# Mutating a nanobody against a Rufibacter phage ABA sandwich domain

The target was a phage ABA sandwich domain-containing protein from Rufibacter, possibly a single domain of it.

Target sequence: MMAFEFFLGGYGRSNFWVRLQDGYLHCAEGMGPYVEQEKTVSITDRPVWQNLVVFLENCRWKKKYVEMICDGTQWELNWQTPQQKLKSYGSNHYPADFDQFLILLNACLLEAGFTINQ

Starting nanobody: QVQLVETGGGSVQAGDSLTLSCAASERISRFLNVGWYRQVPGKEREPVAALWIKTGVTNYADSVEGRFTISRDNAKNTMYLRMSSLKPEDTAVYYCAAFRISLSEGFVAYWGQGTQVTVSS

Modelled complex:
Amino acid sequence: MMAFEFFLGGYGRSNFWVRLQDGYLHCAEGMGPYVEQEKTVSITDRPVWQNLVVFLENCRWKKKYVEMICDGTQWELNWQTPQQKLKSYGSNHYPADFDQFLILLNACLLEAGFTINQ
Amino acid sequence: QVQLVETGGGSVQAGDSLTLSCAASERISRFLNVGWYRQVPGKEREPVAALWIKTGVTNYADSVEGRFTISRDNAKNTMYLRMSSLKPEDTAVYYCAAFRISLSEGFVAYWGQGTQVTVSS
């Protein structure tokens, strides 16, 4: 069973949330406590999804990336397959390949017109 | 389903301290973040403080930084806002809020009913 969930957001900025359920990525965007936009996109037979899966299968992120200095971005990733469990989170600090992760994820969301901005 | 109950509001004088409490009906560790918002009549709710559960990172509005402290007590399922050096400008209804992201519910926010804080000169 494959599980994917990603959050990126923070104080005073847009929050983005994506989860995989039943062959679809469900994504939402909003400010503070409010969801302003929700979209759904299929991952079935999608090369862009396979590119992201390959990235995640080779991903070696640490559990925690925290810089305790200011406002900014909070993020959380949950990725789990029968062969792999990756749970990683951070505050204003990121793995070196975090931008590549976002590029690959945004490629999956493009069809819905949905883009996660750091 | 999740209930948040604020206590500790009241009337105080400028320079006083006051601690607000927010009891949750669910374990605080199940939330993405918890926070305090405030509202003056005729204005939108504004964020005051936030605590990100996994990282422990706190955020504060510029107008309260250095004076207010958000904290939690996991054993009591309670969040706090310790307010010191209160000013008349801090007069507002204060709301606690908790946010969760889950596979079954998506992105969900829960709010308390609010507690009045009044600071006189």

The target's site combined strand residues, including Glu5, Phe7, Asn15, Trp17, Arg19, Glu76 and Tyr89, with loops bearing Tyr11 and Pro33. Nanobody numbering is sequential, without antibody conventions.

Structures and effects on binding were computed, not measured, from a prediction model's scoring of each interface. Each mutant was made from, and compared with, the best design so far, called the baseline.

## Lysine 54 to tryptophan

In the nanobody's CDR2, Lys54 lay against target Glu76 and Tyr89 and formed a salt bridge with Glu76. The mutant was inferior by the score. It could not be placed reliably on the target, perhaps because a bulky, neutral ring had replaced the charge partner of Glu76.

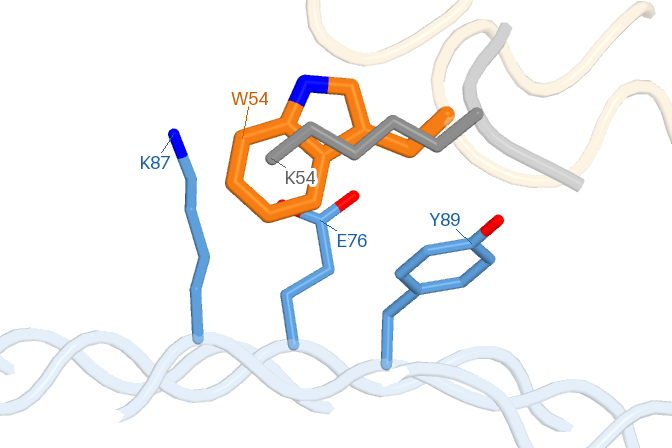
Lysine 54 to tryptophan near target Glu76, Lys87 and Tyr89, with the old side chain gray, the new orange and target residues blue. The close-ups each come from a single predicted structure, whose polar contacts are dashed; the text goes by what most predictions agree on, which may be fewer bonds.

## Glycine 106 to leucine

Gly106, in CDR3, only grazed target Trp17 and Arg19. The score was essentially unchanged, and the baseline stood. Leucine reached target Arg19, His26, Cys27 and Ala28, and nanobody Ser102 and Glu105 gained backbone hydrogen bonds to Arg19, while nanobody Val57 left target Met68. Added contacts thus brought no clear advantage.

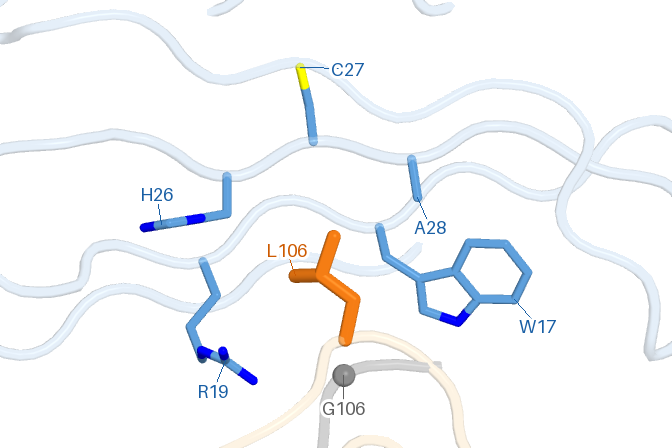
Glycine 106 to leucine beside target Trp17, Arg19, His26 and Ala28.

## Phenylalanine 107 to methionine

Phe107 of CDR3 rested on target Val35. This mutant scored level with the baseline and was not kept. Methionine touched target Trp17 and Ala28 as well as Val35, and nanobody Val57 met target Gln74. A flexible hydrophobic chain apparently served as well as the ring.

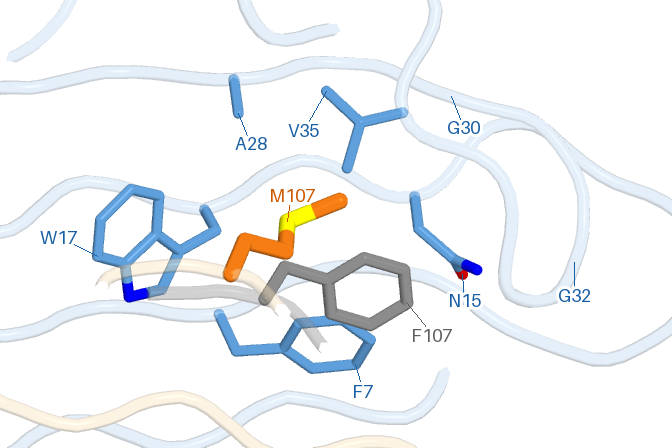
Phenylalanine 107 to methionine near target Trp17, Ala28 and Val35.

## Phenylalanine 99 to tyrosine

The ring of CDR3 residue Phe99 sat against target Pro33. By the score, the mutant was far superior, and it became the baseline. Tyrosine kept Pro33, added target Gly32 and hydrogen-bonded to target Asn15, while nanobody Ala50 gained contact with target Tyr11. The hydroxyl probably supplied a polar anchor without sacrificing ring packing.

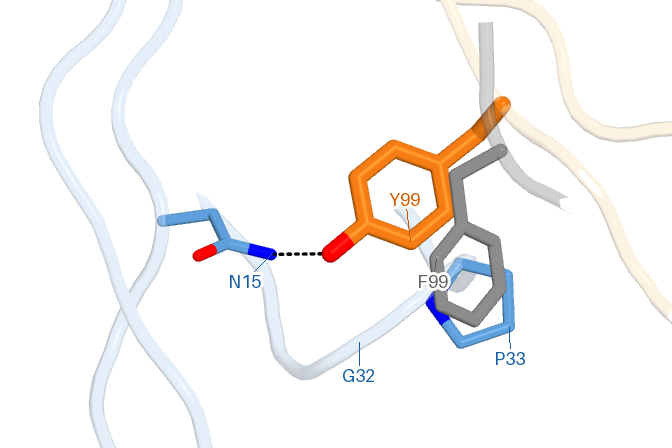
Phenylalanine 99 to tyrosine with target Asn15, Gly32 and Pro33.

## Tryptophan 52 to serine

Trp52, in CDR2, covered target Phe7, Gly10 and Gln74. The mutation gave a far inferior score and no dependable binding pose. Serine was probably too small to fill the space the indole had occupied.

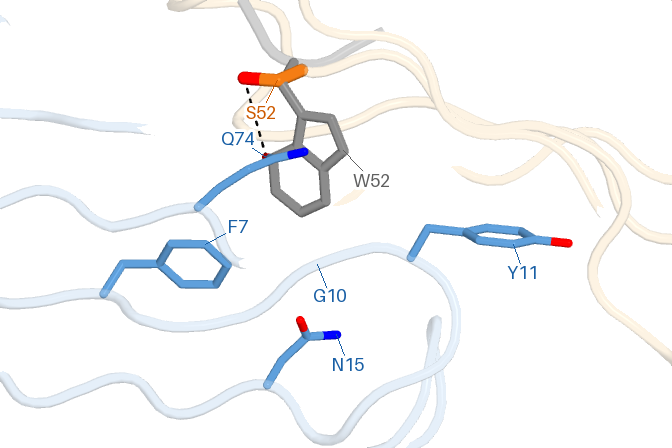
Tryptophan 52 to serine facing target Phe7, Gly10 and Gln74.

## Leucine 103 to glutamine

Leu103 of CDR3 made a backbone hydrogen bond to target Arg19. The mutant proved superior by the score and was carried forward alongside Tyr99. Glutamine preserved that bond and added one to target Glu5, suggesting that an amide suited this charged patch better than a hydrocarbon.

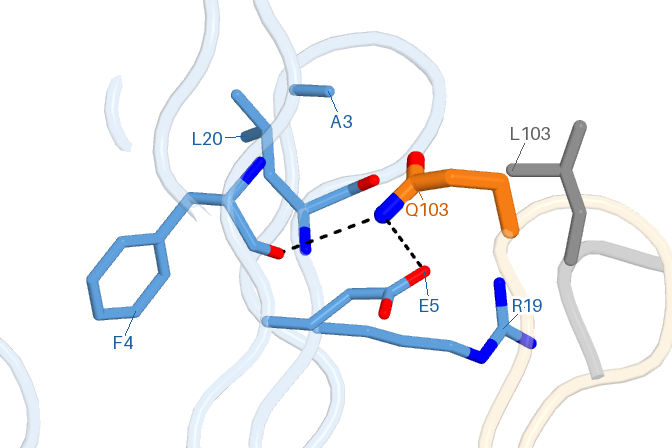
Leucine 103 to glutamine near target Glu5 and Arg19.

## Lysine 54 to tyrosine

Nanobody Lys54 still paired with target Glu76 and leaned on Tyr89. The score rated this mutant far inferior. Tyrosine touched both residues and hydrogen-bonded to target Lys87, but the salt bridge was gone. Both aromatic replacements therefore pointed to the value of the positive charge.

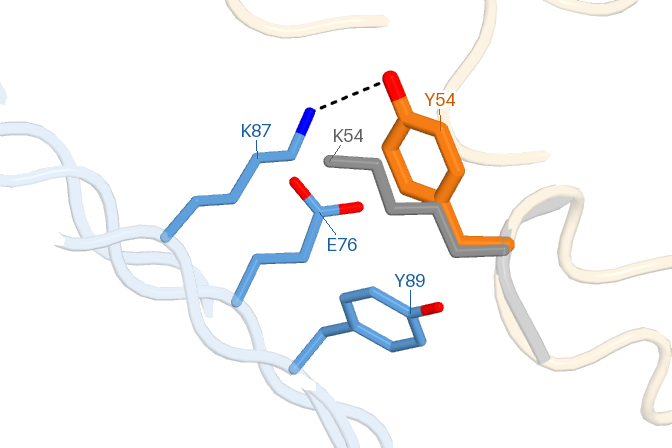
Lysine 54 to tyrosine among target Glu76, Lys87 and Tyr89.

## Glycine 106 to tyrosine

In this baseline, nanobody Gly106 just brushed target Arg19. The mutant came out far inferior by the score. Tyrosine lay against target Arg19 and His26, but since leucine had touched both without penalty in an earlier baseline, these contacts did not explain the loss.

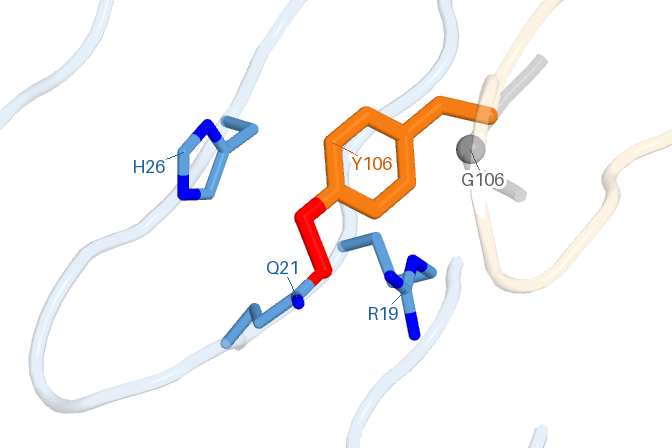
Glycine 106 to tyrosine beside target Arg19, Gln21 and His26.

## Alanine 109 to lysine

The methyl group of CDR3 residue Ala109 met target Pro33. Lysine scored as far inferior and left the complex without a reliable arrangement. A long, charged chain may not have fitted where several nanobody residues gathered around the proline.

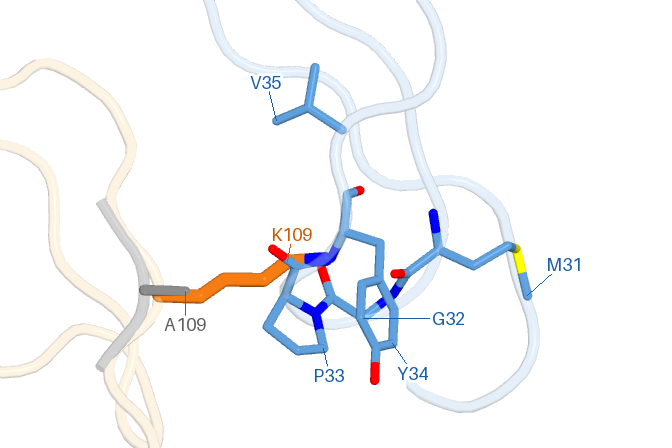
Alanine 109 to lysine, laid onto the baseline's pose, near target Gly32, Pro33 and Tyr34.

## Valine 57 to isoleucine

Val57, in CDR2, had only marginal contact with target Ile69, Gln74 and Ser91. The score scarcely moved, so valine stayed. Isoleucine reached target Met68, and nanobody Asn59 gained a hydrogen bond to the backbone of target Cys70. This seemingly peripheral position accommodated either branched side chain.

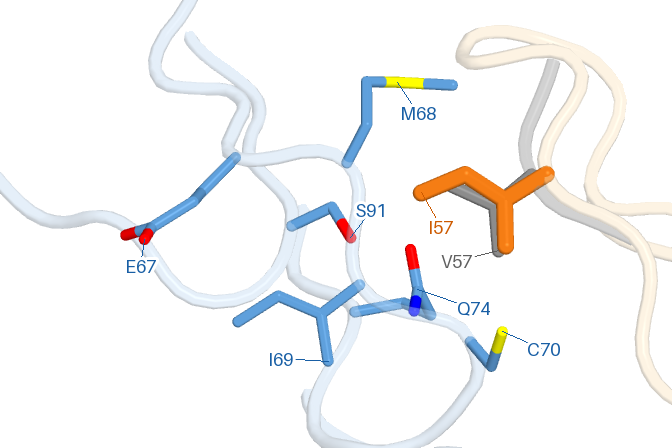
Valine 57 to isoleucine near target Met68, Ile69, Gln74 and Ser91.

## Tyrosine 99 to histidine

Nanobody Tyr99 hydrogen-bonded to target Asn15 and lay over Gly32 and Pro33. Histidine was far inferior by the score. Only its Pro33 contact remained, and nanobody Ala50 lost target Tyr11. Like phenylalanine, histidine made no bond to Asn15, probably because that required the reach of tyrosine's hydroxyl.

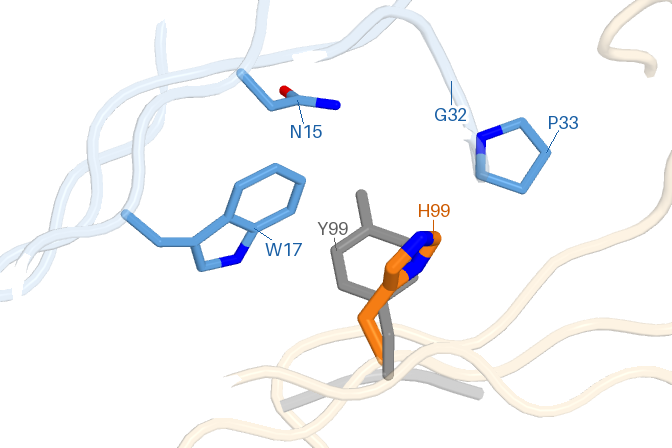
Tyrosine 99 to histidine with target Asn15, Gly32 and Pro33.

## Asparagine 59 to glutamate

Asn59 of CDR2 rested against target Tyr11. A far inferior score followed the mutation. Glutamate kept that contact and hydrogen-bonded to the Tyr11 backbone, but nanobody Ala50 lost its hold on Tyr11. The new negative charge may have been unfavorable near target Asp71.

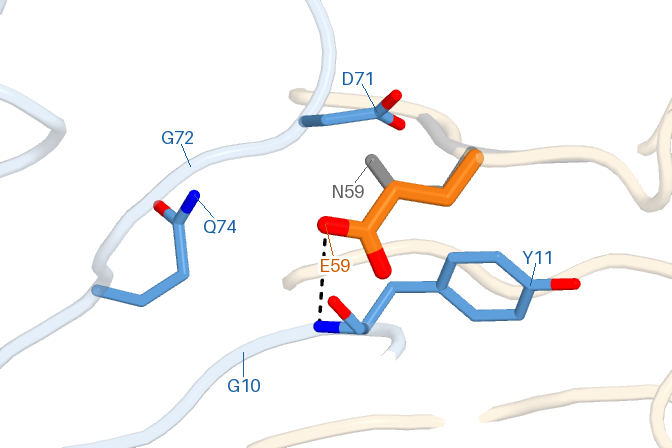
Asparagine 59 to glutamate near target Tyr11 and Asp71.

## Threonine 55 to phenylalanine

Thr55, in CDR2, nestled against target Val66, Tyr89 and Ser91. The score judged the mutant far inferior. Phenylalanine kept those neighbors and added target Gly90, yet nanobody Leu32 lost target Glu76, and Ala50 lost Tyr11. The larger side chain may have shifted the nanobody's seating.

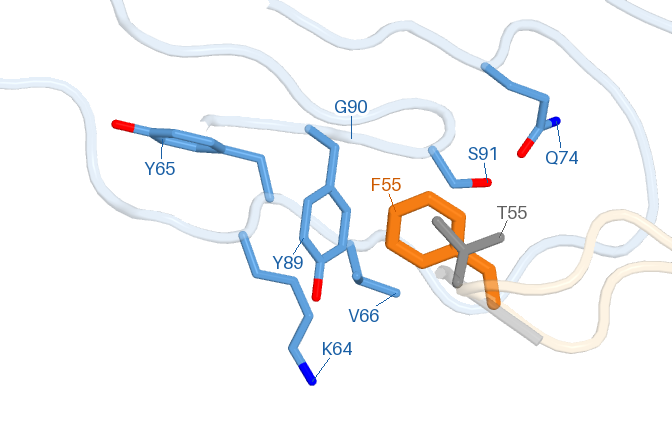
Threonine 55 to phenylalanine against target Val66, Tyr89, Gly90 and Ser91.

## Glycine 106 to serine

Nanobody Gly106 remained in faint contact with target Arg19. Serine was far inferior by the score. It made no lasting target contact, although nanobody Glu105 gained a backbone hydrogen bond to Arg19. With leucine tolerated earlier and both serine and tyrosine disfavored, size alone could not account for this position.

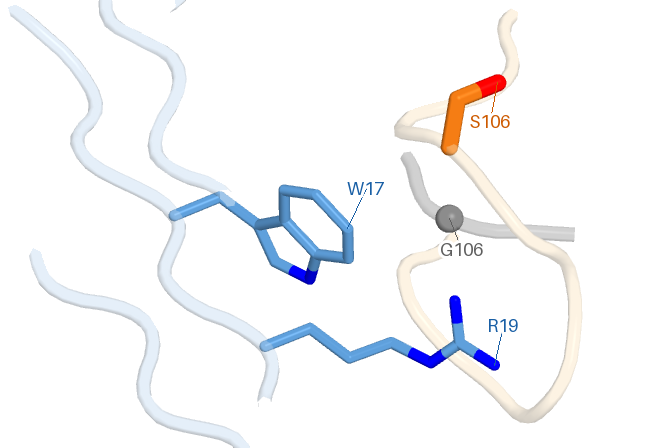
Glycine 106 to serine near target Trp17 and Arg19.

## Leucine 32 to phenylalanine

Leu32, in CDR1, contacted target Phe7 and Glu76. By the score, this mutant was far inferior to the baseline. Phenylalanine touched the same pair, so the contacts offered no explanation, though the rigid ring may have fitted less well.

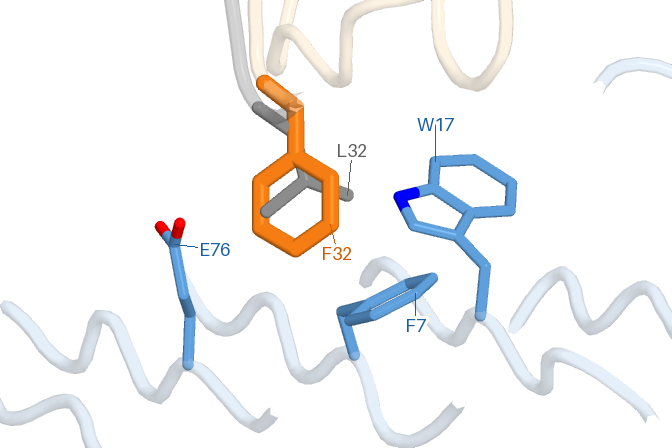
Leucine 32 to phenylalanine beside target Phe7, Trp17 and Glu76.

## Isoleucine 101 to asparagine

Ile101 of CDR3 lay on target Trp17. The score found little difference, and isoleucine was retained. Asparagine also rested on Trp17, suggesting that this contact did not require a hydrophobic side chain.

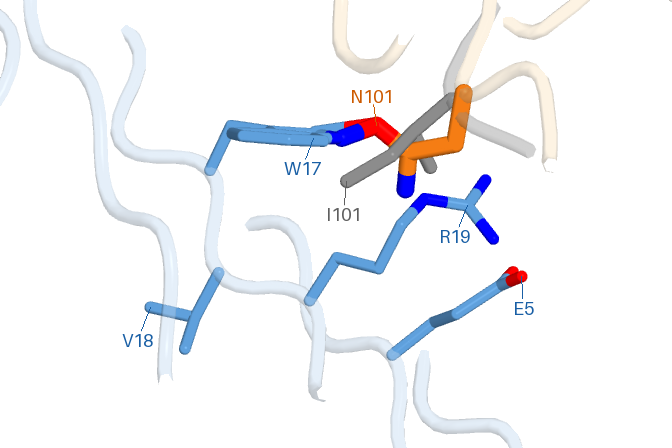
Isoleucine 101 to asparagine near target Glu5, Trp17 and Arg19.

## Threonine 55 to glutamate

Nanobody Thr55 still touched target Val66, Tyr89 and Ser91. The mutant scored as far inferior. Glutamate exchanged Val66 for target Gln74, and nanobody Trp52 gained a hydrogen bond to Gln74, but the new carboxylate sat close to target Glu76. Repulsion probably contributed, and as with phenylalanine, extra size may have mattered.

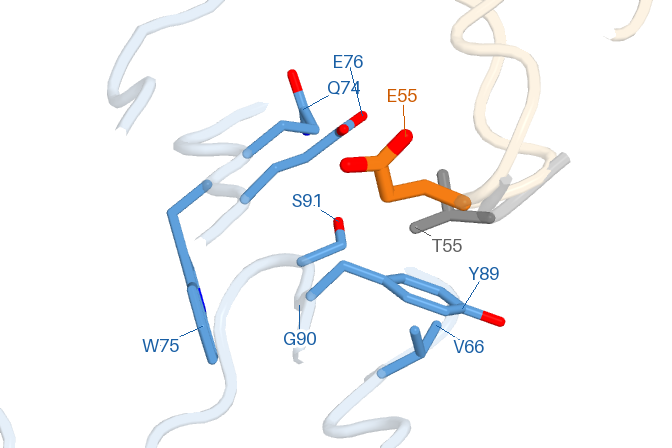
Threonine 55 to glutamate near target Gln74, Glu76, Tyr89 and Ser91.

## The final design

The best design carried two mutations, phenylalanine 99 to tyrosine and leucine 103 to glutamine. It was far superior to the starting nanobody by the score, and its interface was predicted with confidence.

Final sequence: QVQLVETGGGSVQAGDSLTLSCAASERISRFLNVGWYRQVPGKEREPVAALWIKTGVTNYADSVEGRFTISRDNAKNTMYLRMSSLKPEDTAVYYCAAYRISQSEGFVAYWGQGTQVTVSS

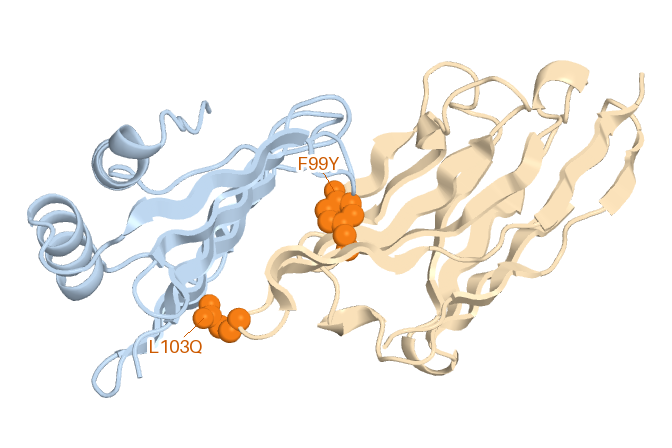
The final complex, with the target pale blue, the nanobody pale orange and the mutated side chains as orange spheres.

## What this target wants from a binder

The predictions favored CDR3 side chains that reached polar partners while preserving existing contacts: nanobody Tyr99 bonding to target Asn15 while covering Pro33, and nanobody Gln103 bonding to target Glu5. They also favored a large aromatic at nanobody position 52 over target Phe7, and a positive charge at 54 opposite target Glu76. Compact residues were preferred at nanobody positions 55 and 109, as were leucine at 32, asparagine at 59 and glycine at 106.

Nanobody positions 57, 101 and 107 each tolerated the one alternative tried. The predictions argued against shrinking nanobody Trp52 or Tyr99, putting aromatic rings at 32, 54 or 55, placing lysine at 109 or serine or tyrosine at 106, and bringing acidic side chains near target Glu76 or Asp71. Extra contacts alone were a poor guide to predicted binding.